Side-chain changes in a nanobody against a DUF3127 domain-containing protein

The target was a DUF3127 domain-containing protein, and the sequence used may be just one domain of it. Its site consisted mostly of strands, with a protruding loop rich in serine and threonine and the edge of a helix. All structures and binding effects here were predicted by computation, and none was measured.

Target sequence: MDNEIKIKGTVAVLCPLRQGRSKSTGALWQSQVFVLDTGGRFPCKVPIKLFGEAVEKFPLRLGQEVTAYIDLDGREYNGVWYSEIKAWKIEYSTGAAQA

Starting nanobody: EVQLVESGGGLVRAGGSLRLSCAASLRGLHGNDLAVGWFRQDPGKEREFVAAILLYNGKTSYPDSVKGRFTISKDNARNAVYLQMNNLKPEDTAVYYCAVVKLYDNGLDDEHYWGQGTQVTVSS

A model of the two together, with the target as the first chain:
């Protein structure tokens, strides 16, 4: 896959872990949102979600500089479109070889 | 794009066994929010959950009605999910559907991407 989408930034917010159970299958899920601050001339604060195993595999700390490899997706519900940015890999910058 | 093809259905006597296969084309590569499930539908009734497997850790779940008789498994090399059905009963007669189940953490219902189904008929 040579068209990977990635975004580099500093972890500005770590949201609480969320957990639940699928009603249709009983499967347990977990997720955590973090917000990257992209910095630079035109900074953005980008909320990115870790889902399932990714929550445990990619621990994050406030102030940590990372590159998040992301999938973009969306879903319609009651006439409203919701977008999601989900990270499937995190690369840690300088000295943060925590992955 | 999710594409699912079920196979392995047929006619079998009560007490017999049958193995269903689901060839699953999942080009998303990163299935942390996905499960694959088997569901069945009796004529005139709603679809009923039968078995599920989480793609990222392989954990399985079953309703009491099939626990101990049915086993879901996956084969990563063949990109396939199987449902082994043992000690079949006439009550297990139904159309069996494979589904990819996308999980949400925000209160939305699960999304299901259904196959076309395969008929299982258990005669007494």
């Amino acid at each position: 896959m040579d068209n990977e989408i990635k975004i580099k930034g500093t972890v500005a917010v770590l949201c609480p872990l969320r957990q639940g159970r699928s009603k249709s299958t009983g499967a347990l899920w977990q997720s955590q949102v973090f917000v990257l601050d992209t910095g630079g001339r035109f900074p953005c604060k980008v909320p990115i979600k870790l889902f399932g195993e990714a929550v445990e595999k990619f621990p994050l700390r406030l102030g940590q500089e990372v590159t998040a490899y992301i999938d973009l997706d969306g879903r319609e519900y009651n006439g409203v479109w919701y977008s999601e940015i989900k990270a499937w890999k995190i690369e840690y910058s300088t000295g943060a070889a925590q992955a | 794009e999710v594409q699912l093809v079920e196979s392995g259905g047929g006619l079998v006597r009560a007490g017999g066994s049958l193995r269903l296969s689901c060839a699953a084309s999942l080009r998303g590569l990163h299935g942390n929010d996905l499960a694959v499930g088997w569901f069945r539908q009796d004529p005139g009734k709603e679809r009923e959950f039968v078995a599920a497997i989480l793609l990222y850790n392989g954990k399985t779940s079953y309703p009491d009605s099939v626990k101990g008789r049915f086993t879901i498994s996956k084969d990563n090399a063949r990109n396939a999910v199987y449902l082994q059905m043992n000690n079949l009963k006439p009550e297990d007669t139904a159309v069996y559907y494979c589904a990819v189940v996308k999980l949400y953490d925000n209160g939305l219902d699960d999304e299901h991407y259904w196959g076309q189904g395969t008929q299982v008929t258990v005669s007494s």

Residues are numbered sequentially along each chain, without an antibody numbering scheme. Each step changed the binder and was compared with the template, the best design up to that point.

Step 1. Adding H30Y and D33W was predicted to make binding weaker. In CDR1, His30 had hydrogen-bonded to target Asp71 and rested on Trp88, while Asp33 had lain against target Phe51 and formed a salt bridge with Lys86. The variant could not be placed reliably on the target. Tryptophan cannot supply that salt bridge, but either change could have been responsible.

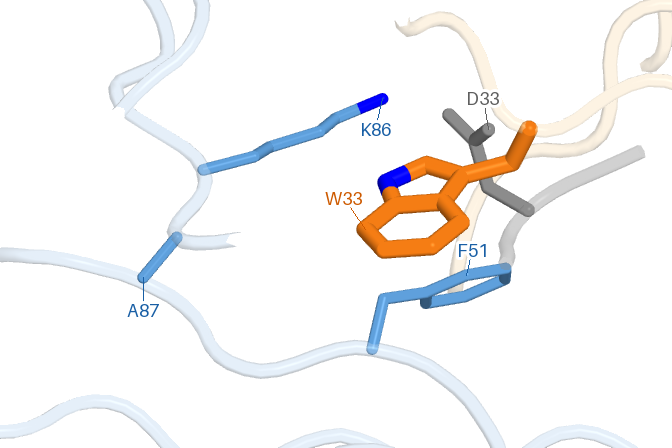
D33W near target Phe51 and Lys86, with the old side chain gray, the new one orange and target residues blue. The close-ups each come from a single predicted structure, whose polar contacts are dashed; some don't hold up in repeat predictions, and the text doesn't count them.

Step 2. Scored D33E, S61D and V101Y. Predicted verdict: a large loss. Ser61 in CDR2 had hydrogen-bonded to the backbone of target Thr25, and Val101 in CDR3 had touched the same threonine. No dependable complex emerged. Glutamate kept the charge at binder position 33 but lengthened its reach, and tyrosine may have crowded the target loop.

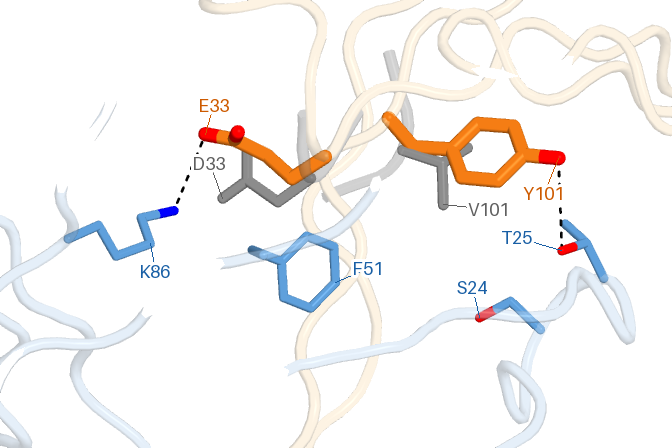
D33E and V101Y with target Ser24, Thr25, Phe51 and Lys86.

Step 3. With Y56K, Y104F and D110N, predicted binding weakened sharply. Tyr56 in CDR2 had covered target Gly52 and Glu53. In CDR3, Tyr104 had leaned on target Arg75, and Asp110 had hydrogen-bonded to target Ser22 and Ser24. The variant's position was uncertain, so the loss of a ring, a hydroxyl and a negative charge could not be weighed separately.

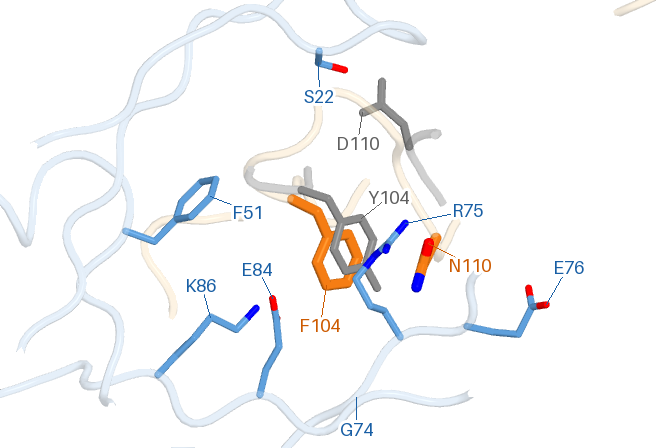
Y104F and D110N with target Ser22, Arg75, Glu84 and Lys86.

Step 4. S61N had essentially no effect on predicted binding. Asparagine kept serine's hydrogen bond to the backbone of target Thr25 and also reached Gly26, while the binder's framework Phe49 picked up target Ser24. These extra contacts apparently counted for little, and the template stayed as it was.

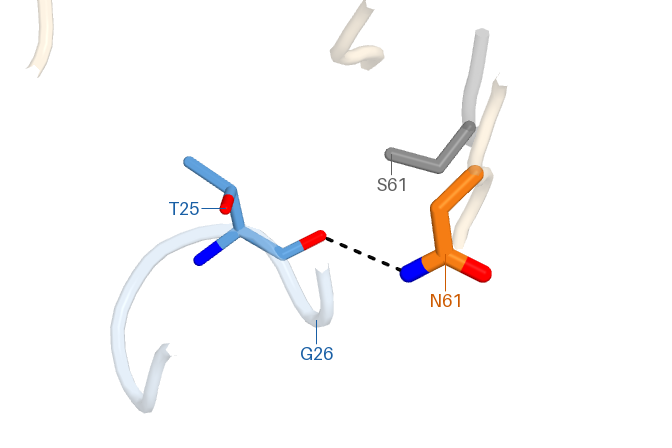
S61N beside target Thr25 and Gly26.

Step 5. Given H30R, the binder was expected to bind the target better. Arginine stayed against target Trp88 and replaced histidine's hydrogen bond to Asp71 with a salt bridge. A long, reliably positive side chain plausibly suited an acid next to an aromatic ring. In CDR3, Leu108 traded target Arg75 for Tyr82, and Asp109 gained packing and a hydrogen bond with target Tyr77. This design became the template.

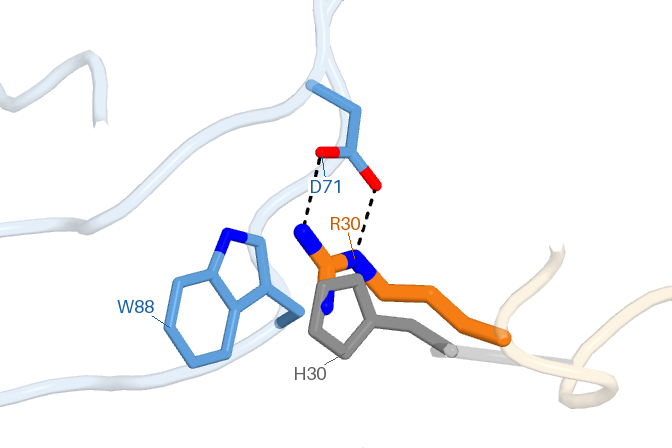
H30R beside target Asp71 and Trp88.

Step 6. Adding Y56F, V101I and D105P was predicted to make binding much weaker. Asp105 in CDR3 had nestled among target Trp29, Ser31, Lys49 and Phe51, with a salt bridge to Lys49, a hydrogen bond to Ser31 and another from its backbone to Arg18. No trustworthy arrangement was found. Proline lacks both the charge and a backbone NH, making it a likelier cause than the two conservative changes, though it was not tested alone.

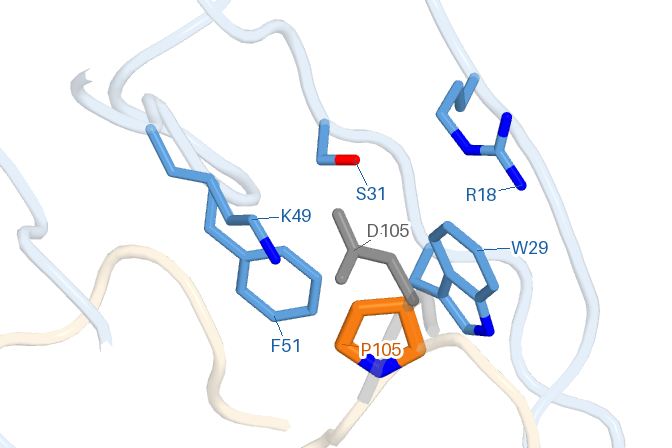
D105P with target Arg18, Trp29, Ser31, Lys49 and Phe51.

Step 7. Scored D105Y and D109M. Predicted verdict: a large loss. Binder Asp105 had paired with target Lys49, and the side chain of binder Asp109 had engaged target Tyr77. The model could not settle on a complex. Tyrosine may have been too bulky for the first site, and it offered the lysine no countercharge.

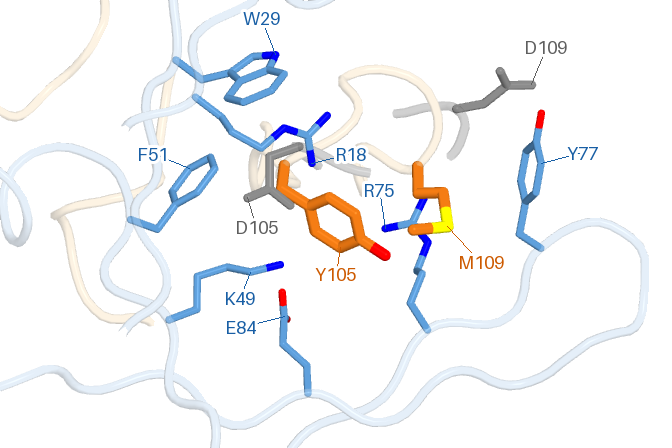
D105Y and D109M with target Trp29, Lys49, Arg75 and Tyr77.

Step 8. With D109Y, predicted binding weakened. The backbone hydrogen bond to target Arg75 survived, but aspartate's packing and hydrogen bond with Tyr77 disappeared. Binder Leu108 also lost target Tyr82, and binder Asp110 lost its bond to the backbone of target Ser24. The large ring seemed to unsettle this stretch of CDR3.

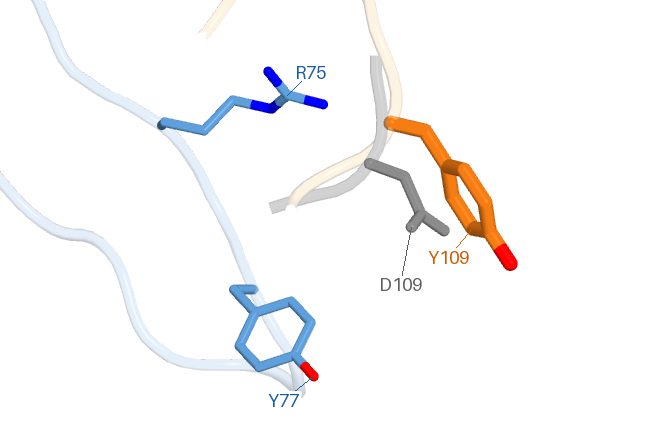
D109Y beside target Arg75 and Tyr77.

Step 9. D105Y, N106G and E111R together weakened predicted binding greatly. Besides removing the binder's Asp105 again, they altered Asn106, which had only grazed target Arg18, and Glu111, which had lain against target Arg75. The complex was too uncertain to read. An arginine facing Arg75 could have added repulsion to the loss of the aspartate.

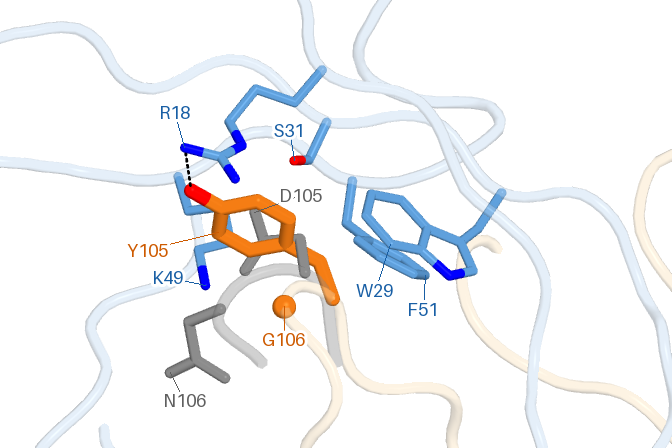
D105Y and N106G with target Arg18, Trp29, Lys49 and Phe51.

Step 10. Given S61K, the binder was expected to bind about as before. Lysine gave up the hydrogen bond to target Thr25, touched Gly26 and came near the like charge of Arg21, while binder Asp110 settled against target Ser22. As with asparagine, the position appeared tolerant. The change was not kept.

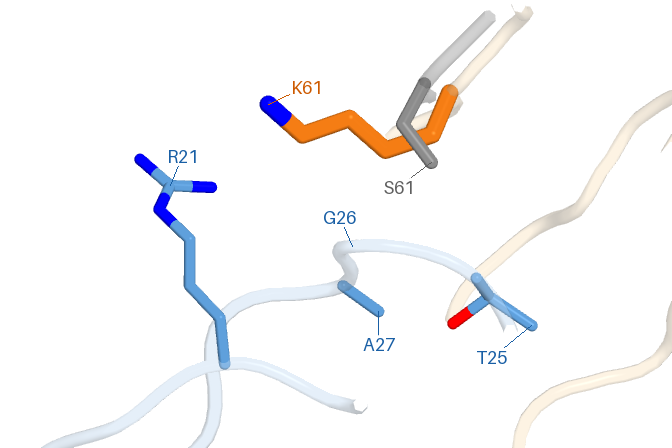
S61K with target Arg21, Thr25 and Gly26.

Step 11. Adding S61N and D109P was predicted to make binding tighter. Asn61 again bonded to target Thr25 and touched Gly26. Pro109 gave up the hydrogen bond to target Tyr77 but, unlike tyrosine, stayed packed against it, and the backbone bond to Arg75 remained. Since S61N alone had been neutral on an earlier template, proline was the likelier contributor, perhaps by stiffening CDR3. Both changes entered the template.

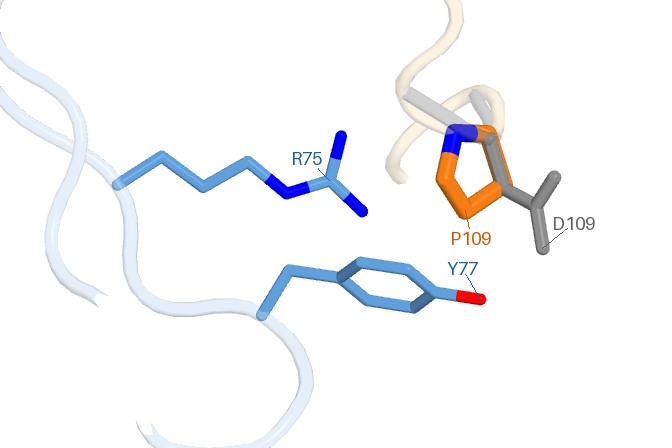
D109P beside target Arg75 and Tyr77.

Step 12. Scored G31K, E111Y and H112F. Predicted verdict: a gain. Position 31 in CDR1 made no lasting target contact before or after, though neighboring Asn32 gained a hydrogen bond to the backbone of target Phe51. Tyr111 took glutamate's place against target Arg75, where an aromatic face can suit a positive charge. Phe112 replaced histidine's hydrogen bond to target Ser24 with packing. No change could be singled out, and all three were carried forward.

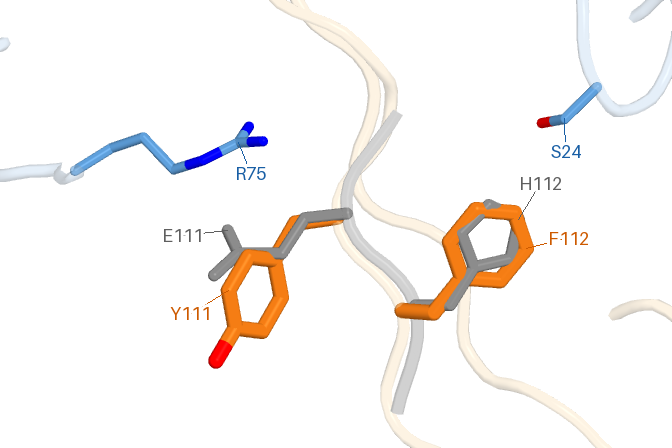
E111Y and H112F with target Ser24 and Arg75.

Step 13. With K102Y and D110H, predicted binding weakened sharply. In the template's CDR3, Lys102 had formed salt bridges with target Asp73 and Glu84, despite nearby Lys86, and Asp110 had bonded to target Ser22 and Ser24. The variant had no reliable placement. Tyrosine could not balance the acids, and histidine probably fitted the serine hydroxyls less well.

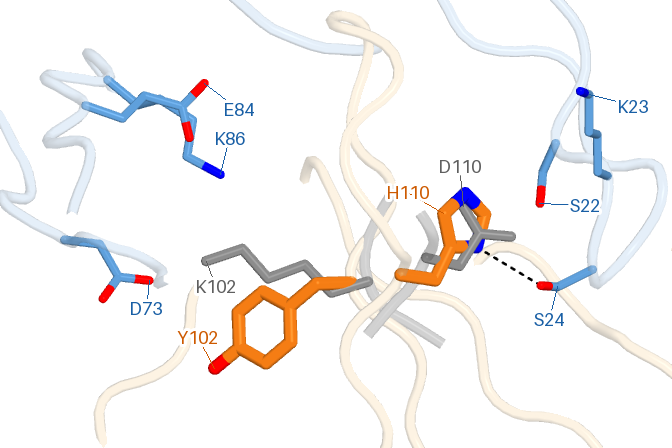
K102Y and D110H with target Ser22, Ser24, Asp73 and Glu84.

Step 14. L103I and L108F weakened predicted binding. Ile103 kept leucine's contact with target Phe51 and added Ser22 and Trp29. Phe108 kept target Tyr77 and Tyr82 and added Arg75, while binder Tyr104 lost a contact it had acquired with target Glu84. The contacts did not readily explain the decline, and touching more of the target was evidently not enough.

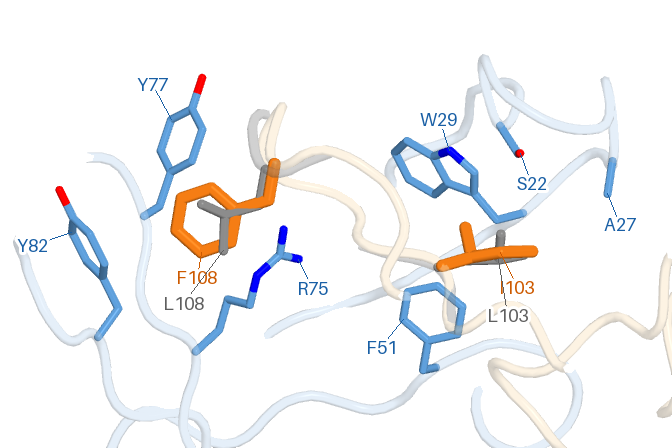
L103I and L108F with target Trp29, Phe51, Arg75, Tyr77 and Tyr82.

Step 15. Given K102R, L108G and Y111Q, the binder was expected to bind much worse. Arg102 paired with target Asp73 but no longer with Glu84, which binder Tyr104 also left. Gly108 lost leucine's packing on target Tyr77 and Tyr82, and Gln111 let go of target Arg75. A new hydrogen bond from binder Asn106 to Arg75 apparently could not compensate.

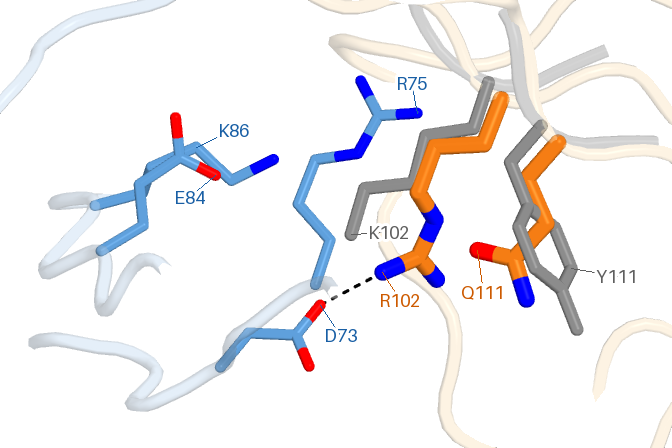
K102R and Y111Q with target Asp73, Arg75 and Glu84.

Step 16. Adding N32W and N61M was predicted to make binding weaker. Trp32 exchanged asparagine's hydrogen bond to the backbone of target Phe51 for packing on Ala54, Phe58 and Trp88. Met61 moved from target Gly26 to Thr25 and Ala27. Given the earlier tolerance at binder position 61, the bulk or lost bond at 32 was the more plausible cause.

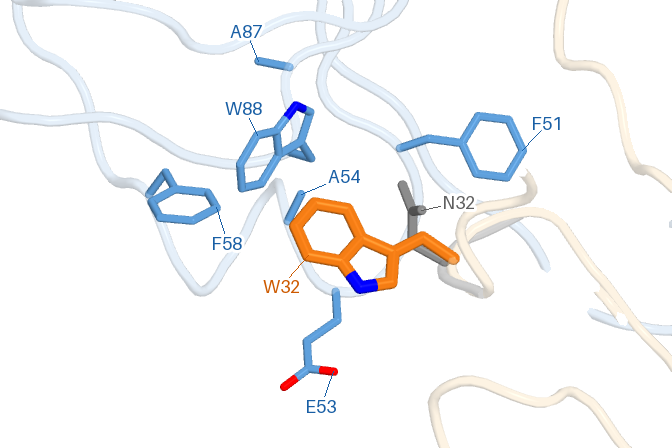
N32W with target Phe51, Ala54, Phe58 and Trp88.

Step 17. Scored R30L, D33G and A52V. Predicted verdict: a large loss. Leu30 still touched target Asp71 but lost the salt bridge and the contact with Trp88. Gly33 lost the bridge to target Lys86 and scarcely reached Phe51. Val52 in CDR2 stayed on target Thr25, while binder Val101 left that residue and binder Asn61 left target Gly26. Removing CDR1's charge pairs probably mattered, and valine may have nudged the target loop away.

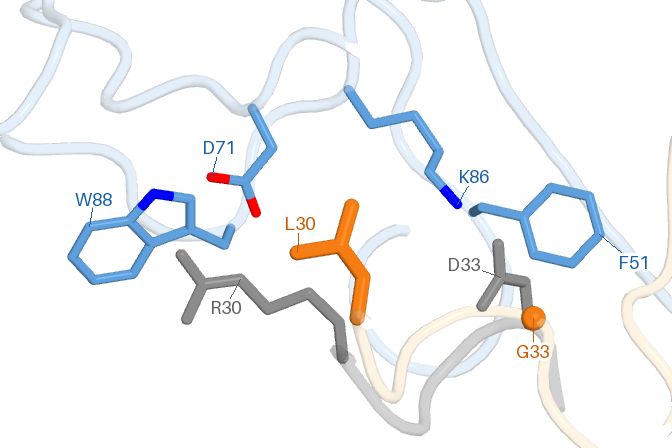
R30L and D33G with target Phe51, Asp71, Lys86 and Trp88.

The best design overall was the template from step 12, carrying H30R, G31K, S61N, D109P, E111Y and H112F. It was predicted to bind far better than the starting nanobody, and its interface was modelled with confidence.

Final nanobody: EVQLVESGGGLVRAGGSLRLSCAASLRGLRKNDLAVGWFRQDPGKEREFVAAILLYNGKTNYPDSVKGRFTISKDNARNAVYLQMNNLKPEDTAVYYCAVVKLYDNGLPDYFYWGQGTQVTVSS

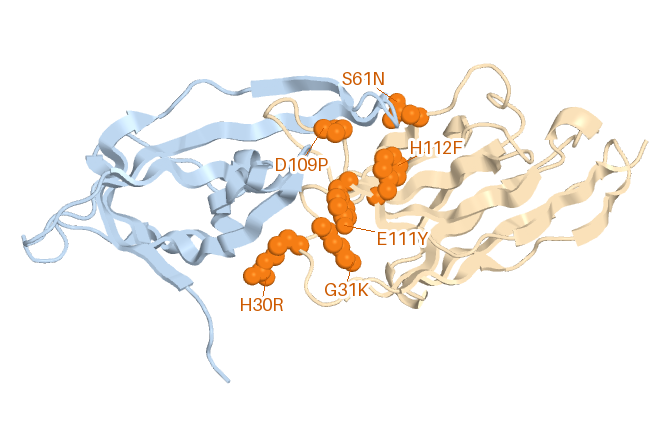
The whole final complex, with the target pale blue, the binder pale orange and the side chains that differ from the start as orange spheres.

The predictions favored a binder that matched this target's charges position by position. The clearest case was arginine at binder position 30, facing target Asp71 and Trp88. They also favored keeping binder Asp33 against target Lys86, Lys102 against target Asp73 and Glu84, Asp105 against target Arg18 and Lys49, and Asp110 against target Ser22 and Ser24, although these were only ever changed in combination.

Around those polar contacts, the predictions favored close, modest packing: binder Leu103 on target Phe51, Leu108 and Pro109 on target Tyr77, tyrosines at 104 and 111 on target Arg75, and Phe112 on target Ser24. Position 61 accepted serine, asparagine or lysine with little predicted difference. They disfavored tyrosine at 109 and, less certainly, large rings at 32, 33, 101 or 105, glycine in place of a contacting side chain, and any change that broke an established salt bridge.